The target is the peptidase C50 domain of separin from Emericella nidulans.

Target sequence: RRNGTYILNPTGDLKTTQETFEKDLSSLKGWTGMVNRQPTEDEFKDSLQSKSLFLYFGHGSGAQYIRGRTVKRLDRCAVAFLMGCSSGTLTEAGEY

Starting minibinder sequence: DKEKERLMFQVLDLFAKYFSLANLLKIIEAIRQASPRFNGVIERFKKKIEKYGSDPEIQKKALKQNFDIKLFVKNQ

Predicted complex (target, then binder):
Amino acid sequence: RRNGTYILNPTGDLKTTQETFEKDLSSLKGWTGMVNRQPTEDEFKDSLQSKSLFLYFGHGSGAQYIRGRTVKRLDRCAVAFLMGCSSGTLTEAGEY
Amino acid sequence: DKEKERLMFQVLDLFAKYFSLANLLKIIEAIRQASPRFNGVIERFKKKIEKYGSDPEIQKKALKQNFDIKLFVKNQ
């Protein structure tokens, strides 16, 4: 019923990843997405709750944008592909 | 869930064009670890990897960056 959504390069420094994927992701029919912008917790929550599949291309696993408690309380959740781009400082915030 | 599998194939078709073989194998392992219910997706995707992952011209142009790849599935 709901398609997928993506968050691509929210910190803005993953230029090669963005150049590789942005056109193809933007052409997926029925998908929505966010590029070059850090999501609020409510936006990250909505991406998981309202969609069937979620793609994250950024530093770490994306856990810096949403508390574990918020994820636990979701009544439905997308399958999330968490494509961590390198072992930069953001991985310390949520990836383990 | 048929809708989740359909969307996964859309994503995997996209990934097969750009990821190195090493990253594609990481994606397979992440799917397998997330839930055995996606084994059918894995089998179909493996056939696509056999075509793209062994083509040296495609792999020359593939992203060489290593990704730390995880799948999260709630309510298993």

All structures and binding changes here come from a computational model assessing predicted interfaces, not from measurement.

The first design makes the change K70→Q in the binder's strand, where the lysine forms a backbone hydrogen bond with target L82. Predicted binding is essentially unchanged, and the starting sequence remains the current lead. Glutamine keeps the bond and also rests against L82. A link between backbones probably has no particular need for lysine.

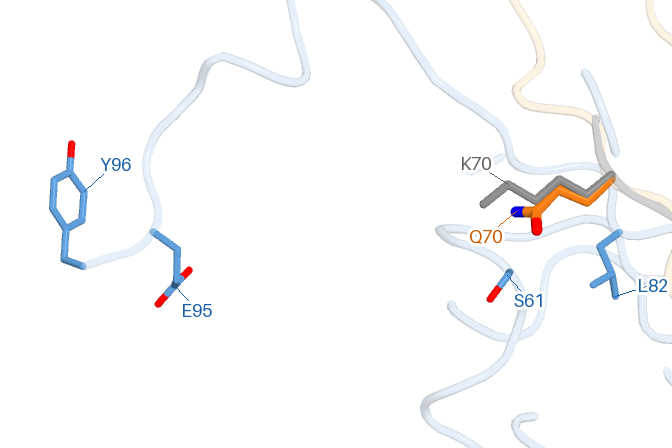
Binder K70→Q, with the old side chain in gray, the new one in orange, and target S61, L82, E95 and Y96 in blue. Only one of the repeated predictions is pictured each time, with dashes for its possible hydrogen bonds; only those that persist from model to model count as bonds in the text.

The next design combines Y18→R, N66→P and L71→I. Binder Y18, in the first helix, lies against target T20, F21 and D24 and hydrogen-bonds to D24. Loop residue N66 grazes target G84 and S86, and strand residue L71 contacts target V79 and F81. The combination comes out slightly ahead in the prediction and becomes the current lead. On the target, arginine retains T20 and F21 and forms a salt bridge with D24, proline just reaches S86, and isoleucine keeps only F81. The charge pair is a plausible source of the gain, but none of the changes is isolated.

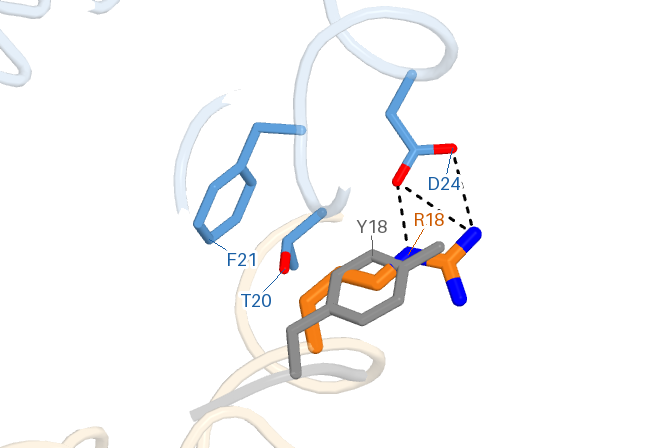
Binder Y18→R beside target T20, F21 and D24.

L7→Y, R18→N and I71→W follow together. In the current lead, first-helix residue L7 sits among target N3, W31, S52 and L53, while R18 pairs with target D24 and I71 touches target F81. This design is far inferior by the score and is dropped. The model cannot place the binder reliably, so its contacts cannot be interpreted. Crowding by the larger rings or loss of the salt bridge could be responsible.

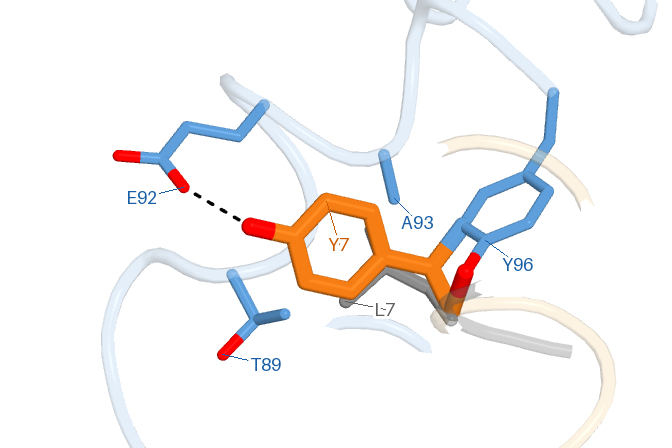
Binder L7→Y, with the old binder overlaid on the new pose and target T89, E92, A93 and Y96 drawn.

L14→I alters a first-helix residue that meets target F21, D24 and L28. The change is predicted to strengthen binding and joins the current lead. Isoleucine has the same neighbors, while binder V11 picks up target F81, binder F19 picks up target F57, and some other contacts lapse. Branching closer to the backbone may seat the helix better on this largely hydrophobic surface.

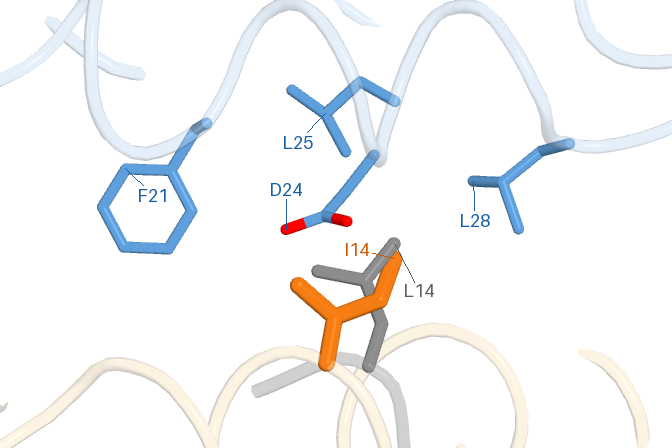
Binder L14→I among target F21, D24, L25 and L28.

Another design pairs L7→S with F38→V. Binder L7 contacts target N3, W31, S52 and L53, and F38, in the third helix, leans on target V79. The pair comes out level in the prediction and is not kept. Serine still touches L53 and hydrogen-bonds to the backbone of N3, whereas valine has no lasting target contact. New hydrogen bonds, including those from binder Q65 and P66 to target T17 and S86, may offset the lost packing.

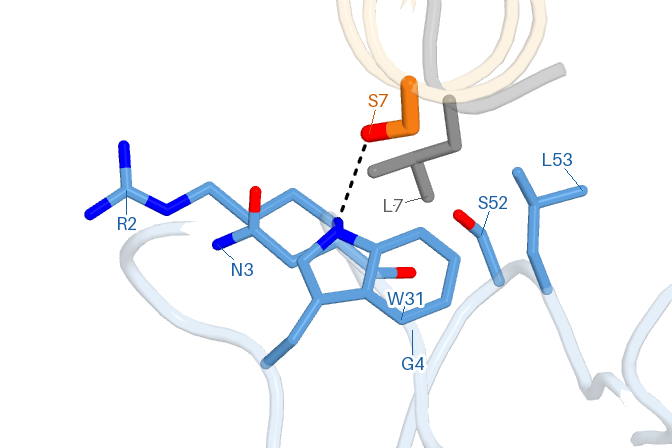
Binder L7→S with target R2, N3, G4, W31, S52 and L53.

V11→A, K70→R and K74→Y span the binder's first helix, strand and following loop. V11 touches target W31, L55 and F81, and K70 lies along target L82. K74 contacts target K72 and C77 and hydrogen-bonds to the target backbone at K72 and L74. The set is computed to be about neutral, so the current lead stands. Alanine reaches only L55, arginine keeps the backbone bond to L82, and tyrosine preserves the packing but loses the bond to L74. These thinner contacts do not explain the even result, though the changes could mask one another.

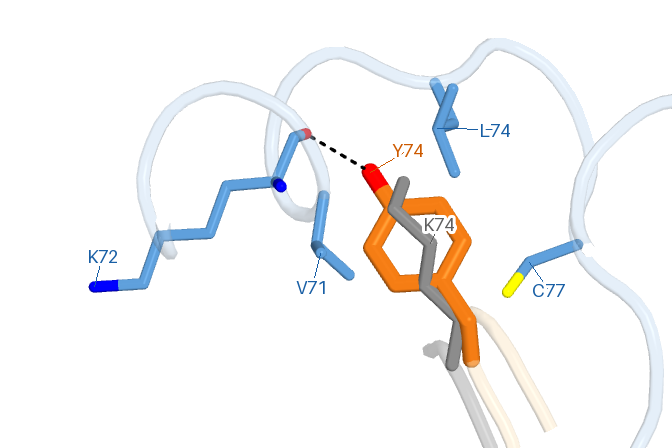
Binder K74→Y near target V71, K72, L74 and C77.

V73→Y replaces a binder loop residue that rests on target V79. The prediction hardly moves, and valine stays. Tyrosine touches the same residue, while binder F38 loses its contact there, suggesting that the larger ring mostly redistributes packing.

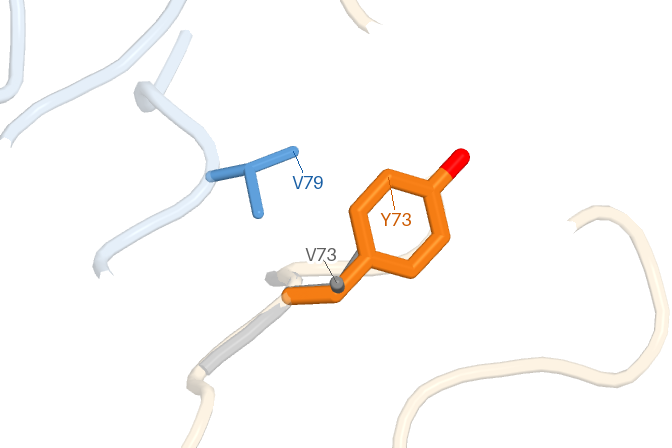
Binder V73→Y next to target V79.

The next changes are R18→H, K70→M and V73→F. The original side chains respectively pair with target D24, lie against target L82 and touch target V79. This design comes out behind in the prediction and is set aside. Histidine keeps the packing on target T20 and F21 but offers D24 a hydrogen bond in place of the salt bridge, while methionine and phenylalanine retain their predecessors' partners. Losing arginine may matter, but binder K17 now bridges to D24, so the cause is uncertain.

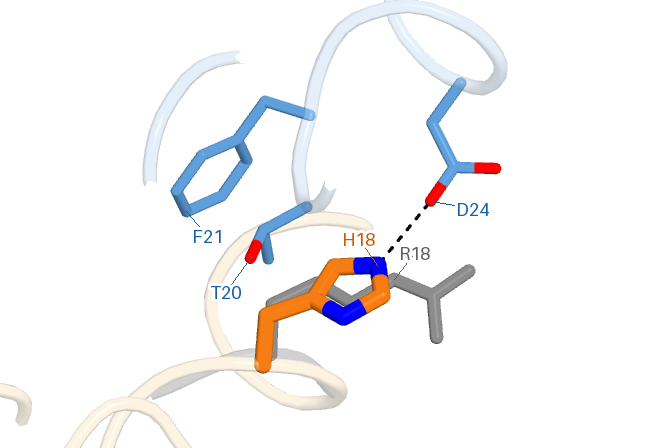
Binder R18→H beside target T20, F21 and D24.

K70→R is then made alone, where lysine both touches target L82 and bonds to its backbone. It is probably inferior by the score, and lysine is retained. Arginine preserves both interactions, so the local contacts offer no explanation. Any cost may arise farther away, where binder V11, F15 and F19 lose target F81, L55 and F57 respectively.

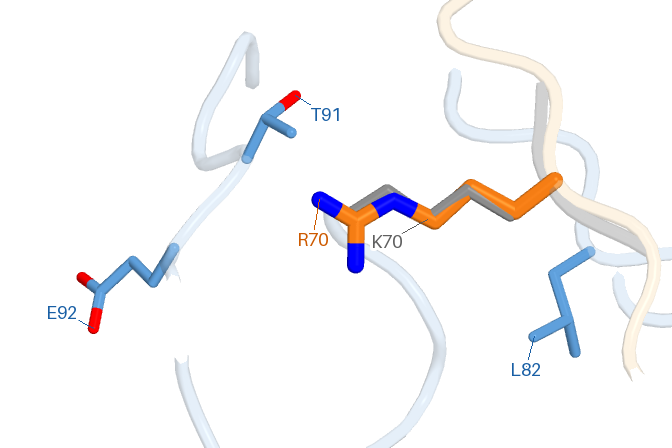
Binder K70→R with target L82, T91 and E92.

F38→V, also on its own, removes the binder ring that leans on target V79. It is predicted to weaken binding slightly and is not adopted. Valine makes no stable contact with the target, presumably because it is too short. The effect is small, which fits with its going unnoticed alongside L7→S.

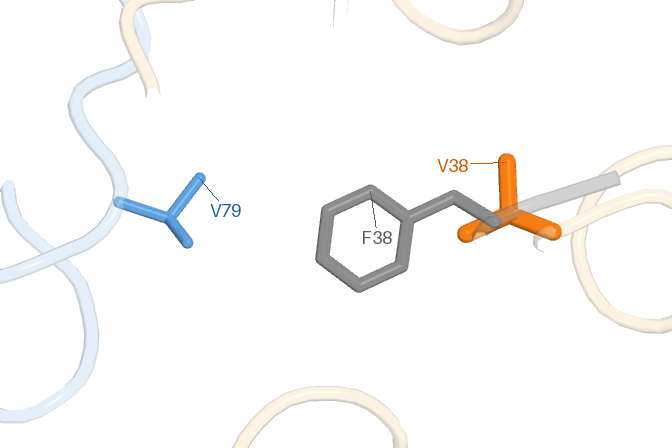
Binder F38→V and target V79.

F19→M changes the loop after the binder's first helix, where phenylalanine meets target F21, F57 and M83. The two versions are about equal by the score, leaving the current lead in place. Methionine keeps F21 and M83 but not F57. A flexible hydrophobic chain seems able to do most of the ring's work here.

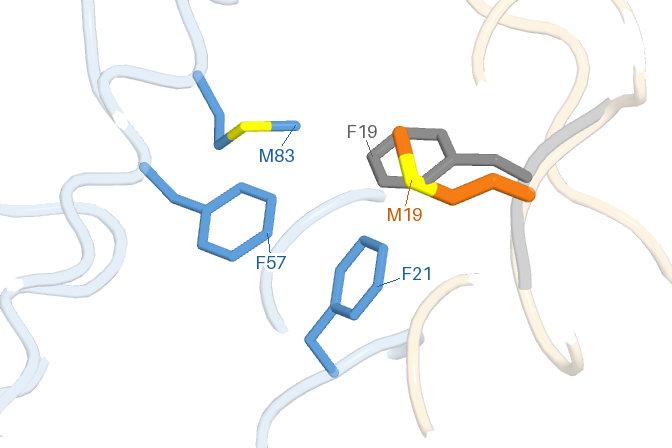
Binder F19→M among target F21, F57 and M83.

I31→L falls in the binder's second helix, at a residue with no consistent target contact in the current lead. Its computed effect is negligible, and it is not carried forward from this design. Leucine only brushes target F81, probably too lightly to matter.

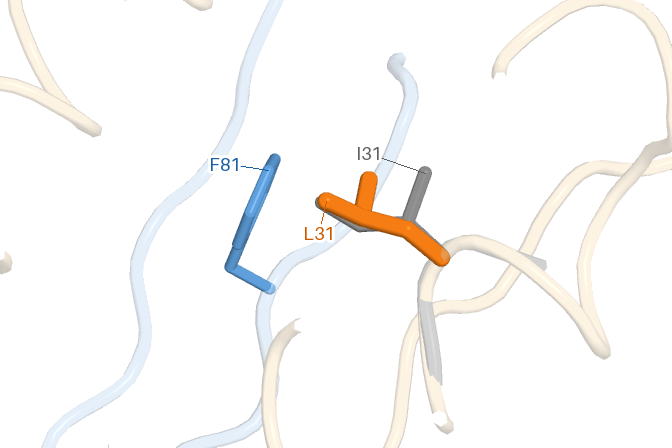
Binder I31→L near target F81.

A further design joins K4→L to I31→L. Binder K4, early in the first helix, lies against target S52 and V79, while I31 has no regular partner on the target. The pair is computed to be favorable and becomes the current lead. Binder L4 contacts target L53 and V79, and L31 again just brushes target F81. Since I31→L alone is neutral, K4→L is the likely source of the gain, although the two may cooperate. Leucine presumably suits these nonpolar neighbors better than a charged lysine does.

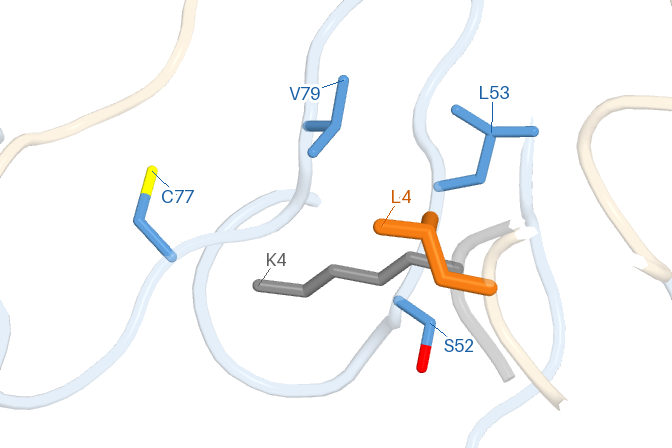
Binder K4→L with target S52, L53, C77 and V79.

R6→L and L7→I change adjacent residues of the binder's first helix. R6 only skims target N3, while L7 sits against target N3, W31 and L53. The design is predicted to weaken binding, and the current lead holds. The new leucine has no steady target partner, and isoleucine keeps N3 and L53 but loses W31. Binder Q10 also loses its hydrogen bond to target W31 and its contact with target L28. A poorer fit around W31 may contribute, but the design containing L7→S gives up the same W31 contacts without a net penalty, so the change at position 6 cannot be ruled out.

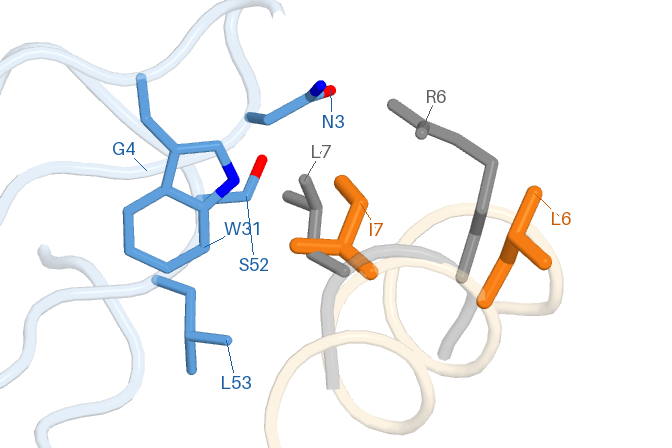
Binder L7→I and R6→L with target N3, G4, W31, S52 and L53.

The best design of the series carries K4→L, L14→I, Y18→R, I31→L, N66→P and L71→I. It comes out far ahead of the start in the prediction, and its interface is modelled with confidence.

Its sequence: DKELERLMFQVLDIFAKRFSLANLLKIIEALRQASPRFNGVIERFKKKIEKYGSDPEIQKKALKQPFDIKIFVKNQ

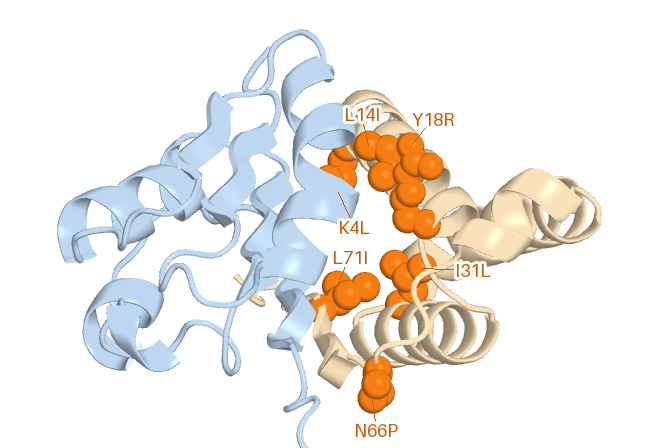
The whole final complex, with the target in pale blue, the binder in pale orange and the side chains that differ from the start as orange spheres.

For this target, the predictions favor a binder that combines a hydrophobic helix face with a paired strand. Binder positions 4, 7, 8, 11, 14, 15 and 19 cover a surface formed by target F21, L28, W31, L53, L55, F57, V79, F81 and M83. The clearest preferences are isoleucine at 14 and, in the company of L31, leucine at 4. Position 19 accepts phenylalanine or methionine, and position 38 slightly prefers phenylalanine to valine. At the polar edge, binder Q10 hydrogen-bonds to target W31, and arginine at 18 complements target D24, although the case for arginine rests on combined changes.

In the strand, binder D68, K70 and F72 form backbone bonds with target G84, L82 and A80, an arrangement worth preserving. Lysine and glutamine serve about equally at binder position 70, arginine is probably less favorable, and an aromatic ring at 73 shows no predicted benefit. The predictions also argue against R6→L with L7→I, against R18→H with K70→M and V73→F, and most strongly against large rings at 7 and 71 together with asparagine at 18.